User: The target is the SCP2 sterol-binding domain-containing protein from Chloroflexota: MVERFDPEKVAGIDAAIQFDLSGDGGGMYWLRIAPSGVQTGEGSVDSPKMTLKASADDFATMIGGGLNPMQAFMTGKIKIQGDTGLALKLMPMING

The starting nanobody, numbered sequentially along its chain, is: QLQLVESGGGLVQAGGSMRLSCAASGSSDVLVAGWHRQAPGKQRELVAAINDVNTVYDDSVKGRFTISRDNTKNTVYLQMNSLKVEDTAVYYCARVLASDPHKFYWGQGTQVTVSS

A model of the two together, with the target as the first chain:
Amino acid sequence: MVERFDPEKVAGIDAAIQFDLSGDGGGMYWLRIAPSGVQTGEGSVDSPKMTLKASADDFATMIGGGLNPMQAFMTGKIKIQGDTGLALKLMPMING
Amino acid sequence: QLQLVESGGGLVQAGGSMRLSCAASGSSDVLVAGWHRQAPGKQRELVAAINDVNTVYDDSVKGRFTISRDNTKNTVYLQMNSLKVEDTAVYYCARVLASDPHKFYWGQGTQVTVSS
């Protein structure tokens, strides 16, 4: 996840992202993007800027490069709650 | 309410080219625009999508189809080259607005028929 991160696209961003993954291998995870760097963890964060919902399998395929995030969005494999504009700006940074 | 009008479909021989257009009426803050297609007896599938930053294509059309847009005309295009019989389908344009990203707006569809 962090290895495909483009630092120029994160300038001035300080946001927590909640992942709500369903199915086998799912659960709650978070990612924080800040000028100081990117951090991840398990569980829920307070007041996330956005929440991405997907099956764990679809999310894994997307992170592995087999499913483009915009394609996933347009086919309904992911749903985004909260600041959707920021989410679409950040989605290419997850895998491009 | 956003209304979408597709045009440009029809009959074409394999190996030929065709350009589809999707004009939108009404003001909109478009988050993503795209083209889907549905062949007889199959589920509707995404062909291509475009936003402010990226384009994406289904693997079956990469290198042959190009999605583009003209913001001054609020129109999205699909240029289809090297057409194959397998591309025969009803093509639907789609738009998603920033104001409600869970709602898809669809056109009525335009038939593309590729003959051998």

Advisor: All structures and binding effects here are predictions, not measurements, and may be mistaken.

User: What do the binder edits N51R, D58T and P101A do?

Advisor: Predicted binding is weaker. Originally, binder N51 rests against target M70, P101 meets target T84, and D58 grazes target Q71. The variant cannot be placed reliably, so its contacts cannot explain the loss. The start remains the working design.

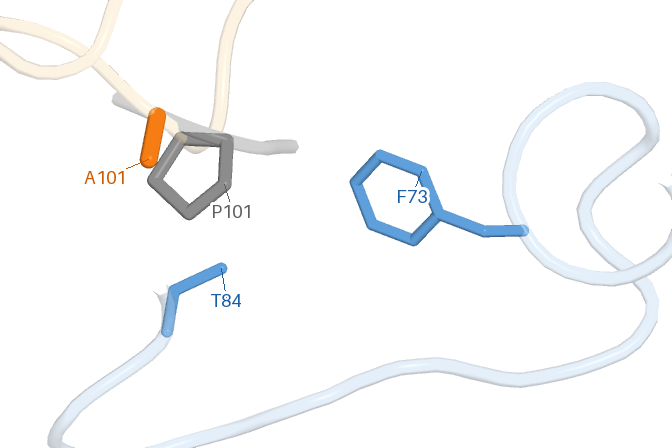
P101A is overlaid on the earlier pose near target F73 and T84, with the old side chain gray, the new one orange and target residues blue. Each close-up shows one of several predicted models, with close polar atoms joined by dashes; the text goes by what most predictions agree on, which may be fewer bonds.

User: How about L31N, A94V and V96I?

Advisor: Computed binding goes down. In the working design, L31 lies against target T84, V96 against target F73, and A94 just reaches target M74. No dependable pose emerges afterward. Polar asparagine may substitute poorly for leucine, or the larger CDR3 side chains may cause crowding.

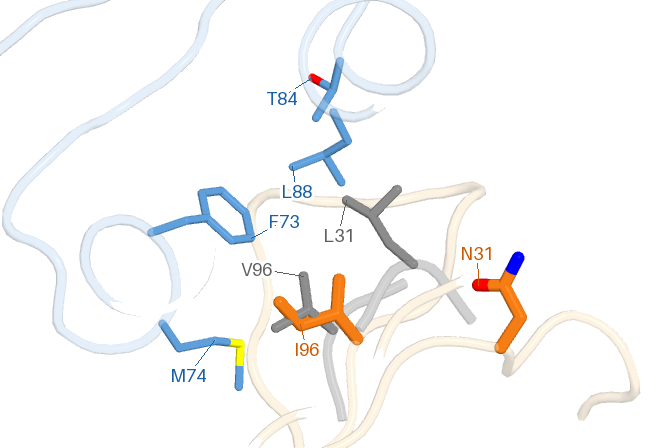
V96I and L31N are overlaid on the earlier pose beside target F73, M74 and T84.

User: And N54R, D58N and F104Y?

Advisor: This variant is predicted to bind worse. Binder F104 originally presses on target M74, while N54 skims target M70 and P92, and D58 skims target Q71. The edits add positive charge and a ring hydroxyl, but the new pose is too uncertain to show which matters.

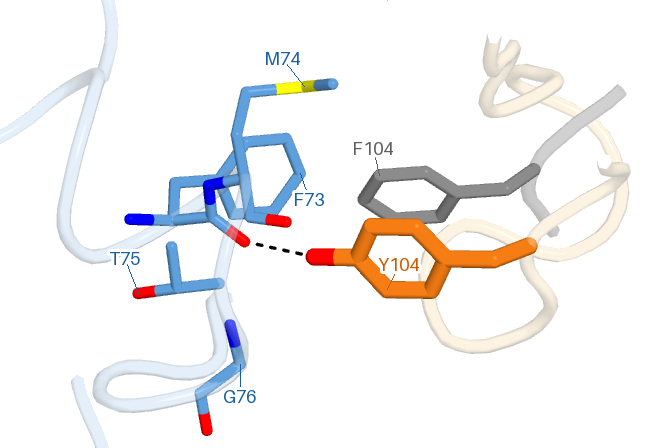
F104Y is shown with target F73, M74 and T75.

User: What happens with G34E, I50E and V56I?

Advisor: Computed binding drops sharply. Beforehand, binder G34 and I50 lightly touch target M74 and M70, respectively, and V56 sits against target N68, M70 and Q71. The new contacts are unresolved, but placing charged glutamates near greasy methionines is plausibly costly.

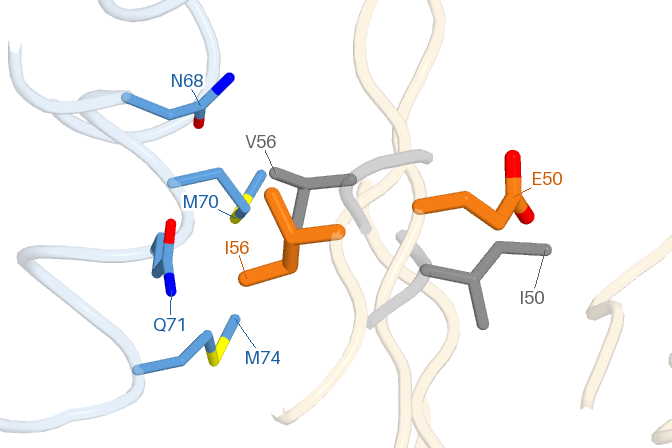
V56I and I50E appear with target N68, M70 and Q71.

User: What if G34E comes with T55N and P101N?

Advisor: Predicted binding is again much weaker. In the working design, G34 brushes target M74, T55 brushes target M70, and P101 rests on target T84. No trustworthy pose results from the edits. G34E is common to both large losses, suggesting that glutamate fits poorly there, though neither trial isolates it.

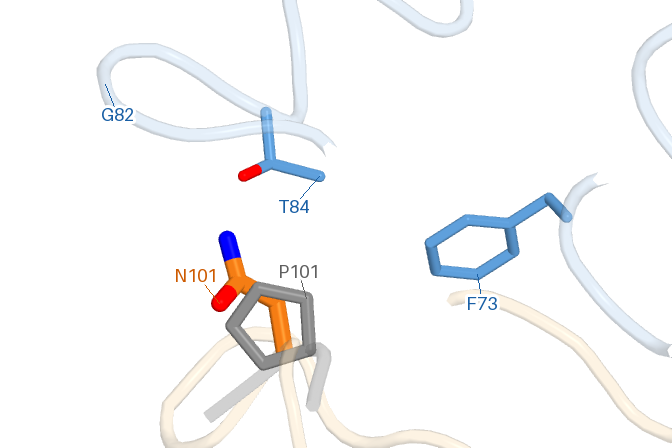
P101N is overlaid on the earlier pose near target F73 and T84.

User: How do P101L and H102D fare?

Advisor: Predicted binding is about the same, so the working design stays. Where binder P101 meets only target T84, leucine also reaches target F73 and I80. Binder position 102 trades a faint touch on target I80 for one on Q81. Wider CDR3 contact brings no clear benefit here.

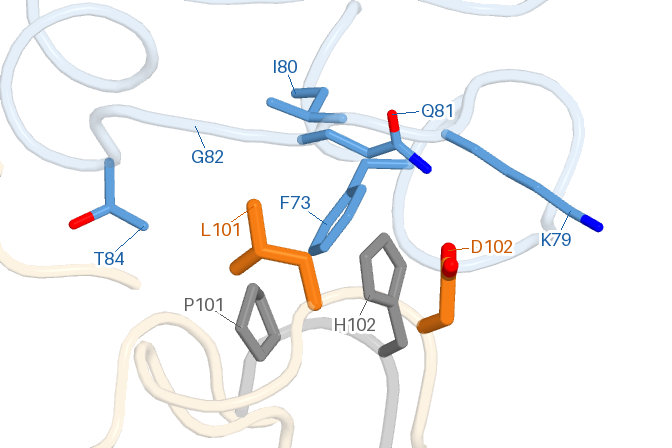
P101L and H102D are shown with target F73, I80, Q81 and T84.

User: What about L31Q, V32M and F104E?

Advisor: The design is predicted to bind worse. Binder V32, in CDR1, normally nestles against target M70, F73 and M74, with L31 on target T84 and F104 on target M74. The variant's placement is unclear, but swapping hydrophobic side chains for polar or charged ones probably sacrifices packing.

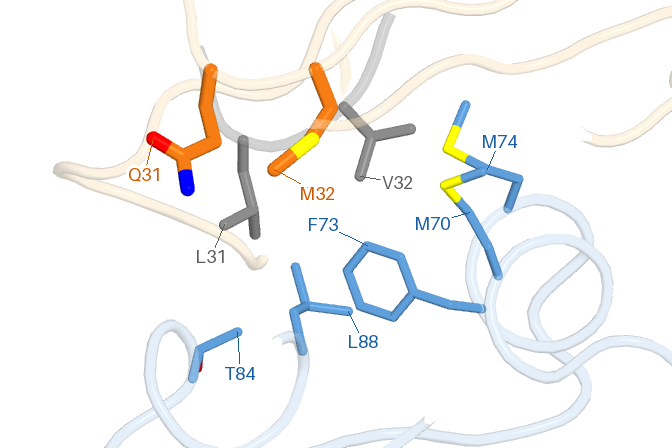
V32M and L31Q are overlaid on the earlier pose with target M70, F73, M74 and T84.

User: What comes of L31F, V32I and V56T?

Advisor: Computed binding goes up, and this becomes the working design. Binder F31 keeps leucine's contact with target T84 and adds target F73, I80, A87 and L88. Binder I32 retains target M70, F73 and M74. Binder T56, in CDR2, gives up target N68 but stays on M70 and Q71, hydrogen bonding to the latter. The backbone of binder Y57 also bonds to target Q71, and binder N51 reaches target L88. Both the ring's broad hydrophobic coverage and the new hydrogen bonds could contribute.

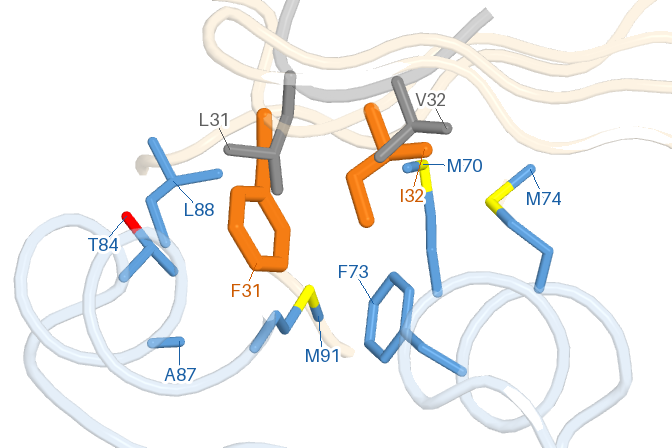
L31F and V32I appear among target M70, F73, T84 and L88.

User: What do Y57L and H102W do?

Advisor: Predicted binding is far weaker. In the working design, Y57 bonds to target Q71 through its backbone, and H102 leans on target Q81. The variant has no reliable pose. Leucine could make the same backbone bond, so the contacts do not readily explain the loss.

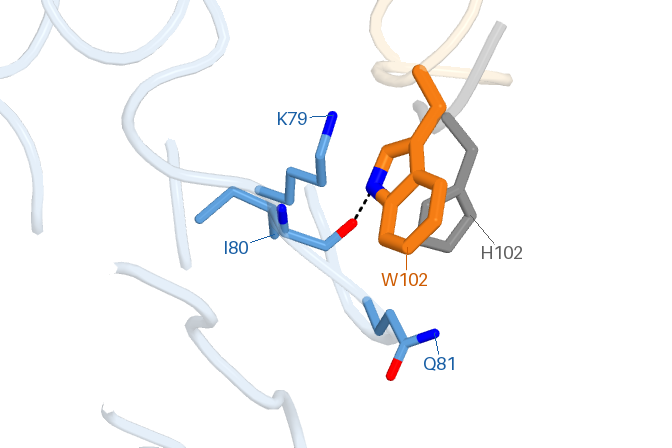
H102W is shown beside target K79, I80 and Q81.

User: And A49M with A98Y?

Advisor: Computed binding falls steeply. Binder A49 sits against target M70, and A98 just grazes target T84. Both replacements are much bulkier and may hold the surfaces apart, although the new arrangement is too uncertain to confirm that.

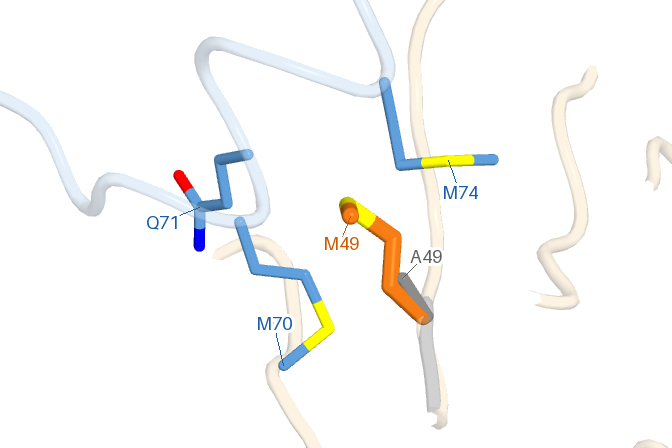
A49M is overlaid on the earlier pose near target M70, Q71 and M74.

User: How about A33S and N51S?

Advisor: This variant is predicted to bind better, and both edits carry forward. Binder position 33 only brushes target M74, before and after. Binder S51 touches target M70 and L88 more lightly than asparagine does, while V53 now settles on target L88. Serine at 51 may let the loop seat better, but its effect cannot be separated from that of A33S.

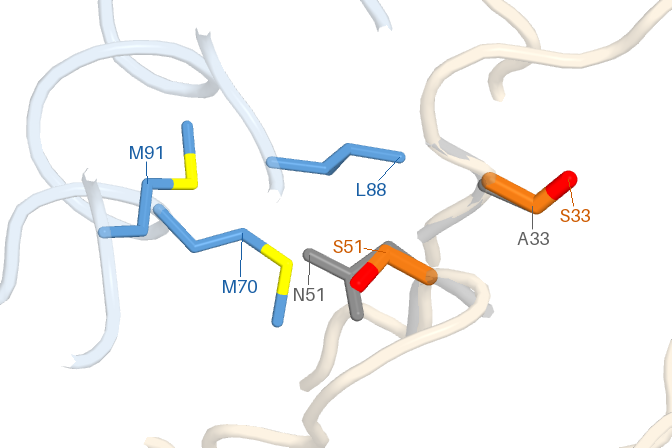
N51S and A33S are shown with target M70, L88 and M91.

User: What happens with F31N, A98Q and P101I?

Advisor: Predicted binding is much weaker. Binder F31 spans target F73, I80, T84, A87 and L88, while binder P101 and, faintly, A98 meet target T84. The new contacts cannot be assigned, but polar asparagine seems unlikely to replace the ring on this mostly hydrophobic patch.

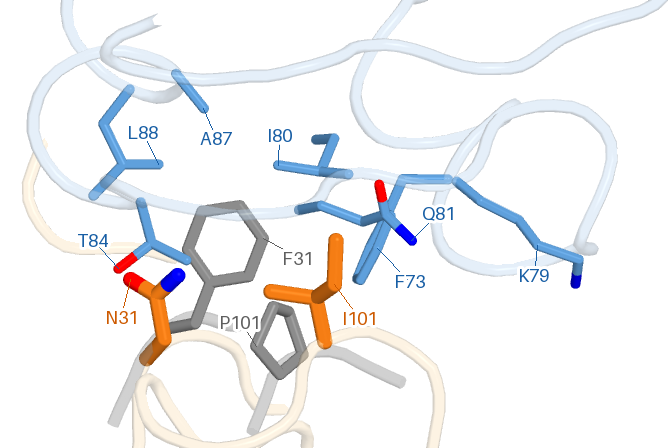
F31N and P101I are overlaid on the earlier pose with target F73, I80, T84 and L88.

User: And A49I, A98S and P101M?

Advisor: Computed binding goes down sharply. Binder A49 rests on target M70, P101 meets target T84, and A98 grazes that same threonine. The variant's pose is uncertain, but another large loss with a bigger residue at 49 suggests that space there is tight.

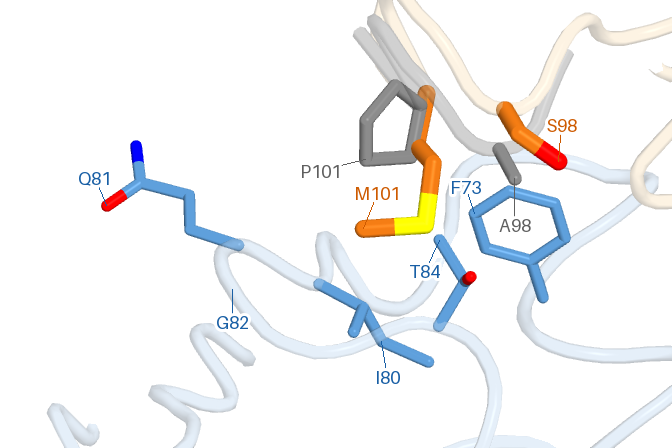
P101M and A98S appear with target F73, I80 and T84.

User: What about G34Y, P101V and F104V?

Advisor: The design is predicted to bind far worse. Beforehand, binder G34 skims target M74, P101 meets target T84, and F104 covers target F73 and M74. No convincing pose follows. Like glutamate, tyrosine may be too large for position 34, and valine at 104 offers less packing surface.

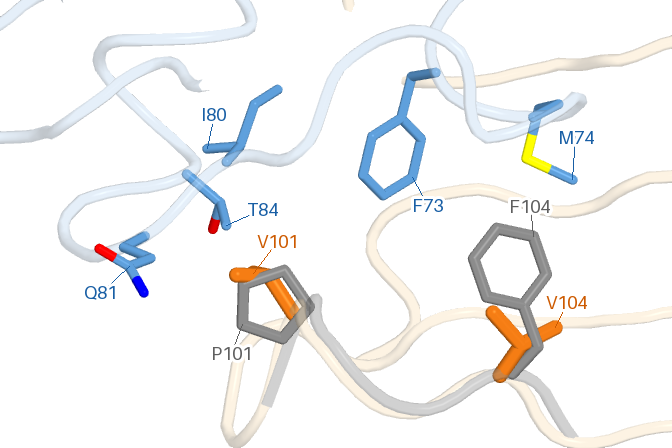
P101V and F104V are overlaid on the earlier pose near target F73, M74 and T84.

User: How do F31I, S51W and F104M fare?

Advisor: Computed binding goes down. Binder I31 merely grazes target L88 in place of the ring's broad contact, and M104 keeps target M74 but loses F73. Binder W51 goes beyond serine's light touch, pressing on target M70, L88 and P92 and hydrogen bonding to the L88 backbone. The pose shifts, bringing binder I32, L46 and N54 onto target L88, M70 and P92, but taking binder L46, A49 and V53 off target M74, M70 and L88, respectively. The gains apparently do not repay the losses.

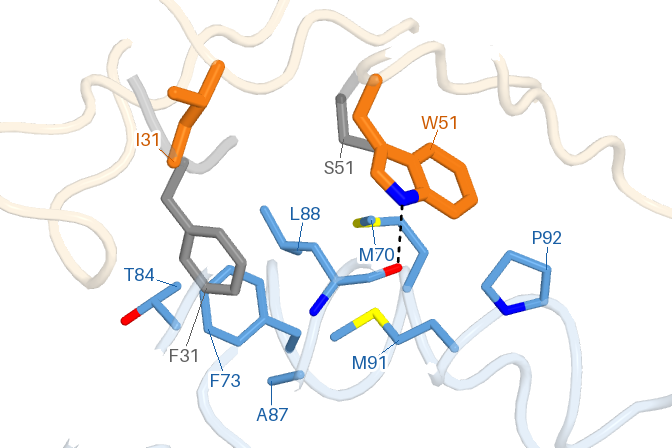
F31I and S51W appear with target M70, F73, L88 and P92.

User: What comes of V53Y, P101L and H102D?

Advisor: Predicted binding is stronger, making this the working design. Binder Y53 keeps valine's contact with target L88 and extends to K89. Binder L101 adds target F73 and I80 to T84, while D102 leaves target Q81 and just brushes K79. Elsewhere, binder I32 gains target L88 and M91, and N54 gains target P92, though F31 loses target I80 and F104 loses target F73. P101L with H102D is neutral in the starting design, hinting that tyrosine's longer reach helps, but the different background leaves that unproven.

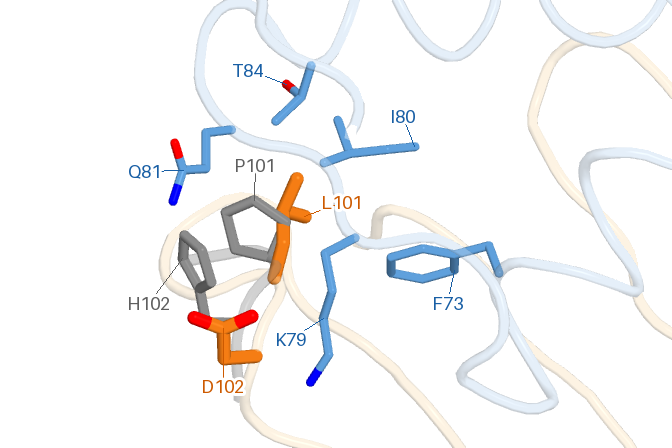
P101L and H102D are shown with target F73, K79, I80 and T84.

User: What comes of F31L with A49V?

Advisor: Predicted binding is far weaker. Binder F31 covers target F73, T84, A87, L88 and M91, and binder A49 abuts target M70. The variant cannot be placed with confidence. Leucine may cover less of the patch, and branched valine may crowd target M70.

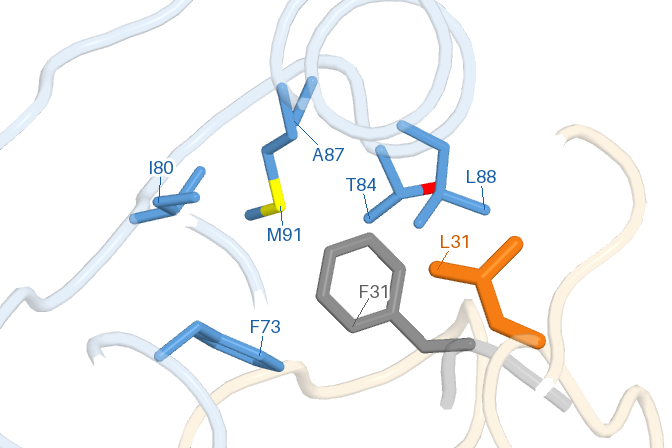
F31L appears among target F73, T84, A87, L88 and M91.

User: What do V30T, I32A and N54G do?

Advisor: The variant is predicted to bind worse. Binder I32 spans target M70, F73, M74, L88 and M91, whereas alanine reaches only M70. Binder G54 loses target P92, and position 30 has no stable contact either way. Binder F104 regains target F73, but A49 leaves target M70. Reduced hydrophobic packing is a likely cause.

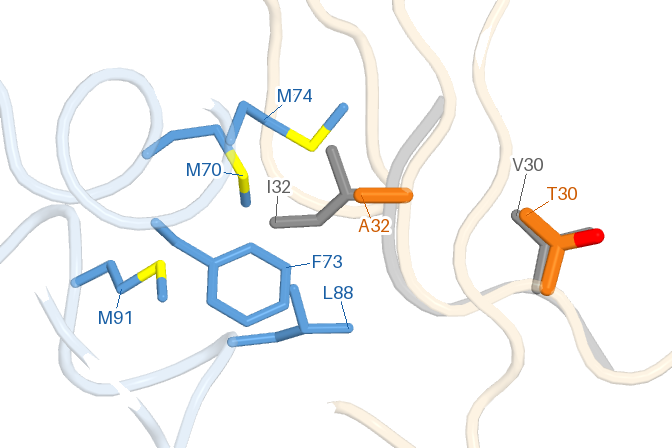
I32A and V30T are shown with target M70, F73, M74 and L88.

User: Which design is best overall?

Advisor: The one carrying L31F, V32I, A33S, N51S, V53Y, V56T, P101L and H102D, which is predicted to bind far better than the start, with moderate confidence in its interface. Its sequence is: QLQLVESGGGLVQAGGSMRLSCAASGSSDVFISGWHRQAPGKQRELVAAISDYNTTYDDSVKGRFTISRDNTKNTVYLQMNSLKVEDTAVYYCARVLASDLDKFYWGQGTQVTVSS

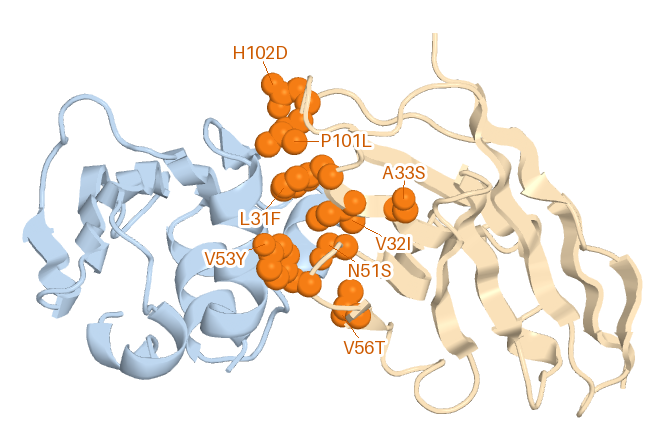
The final complex shows the target in pale blue and the binder in pale orange, with changed side chains as orange spheres.

User: What does this target want from a binder?

Advisor: The predictions favor hydrophobic coverage of target M70, F73, M74, L88 and M91, centered on an aromatic ring at binder position 31 and a branched aliphatic side chain at 32. Binder L46, V96, L101 and F104 extend that packing, and Y53 lies on target L88 and K89. The predictions also favor hydrogen bonds to target Q71 from binder T56 and the Y57 backbone, and small residues at binder positions 34, 49 and 51. They disfavor bulk or charge at 34, enlarging 49, polar residues at 31, and shrinking 32 or 104. Every trial combines edits, so these individual preferences remain inferences.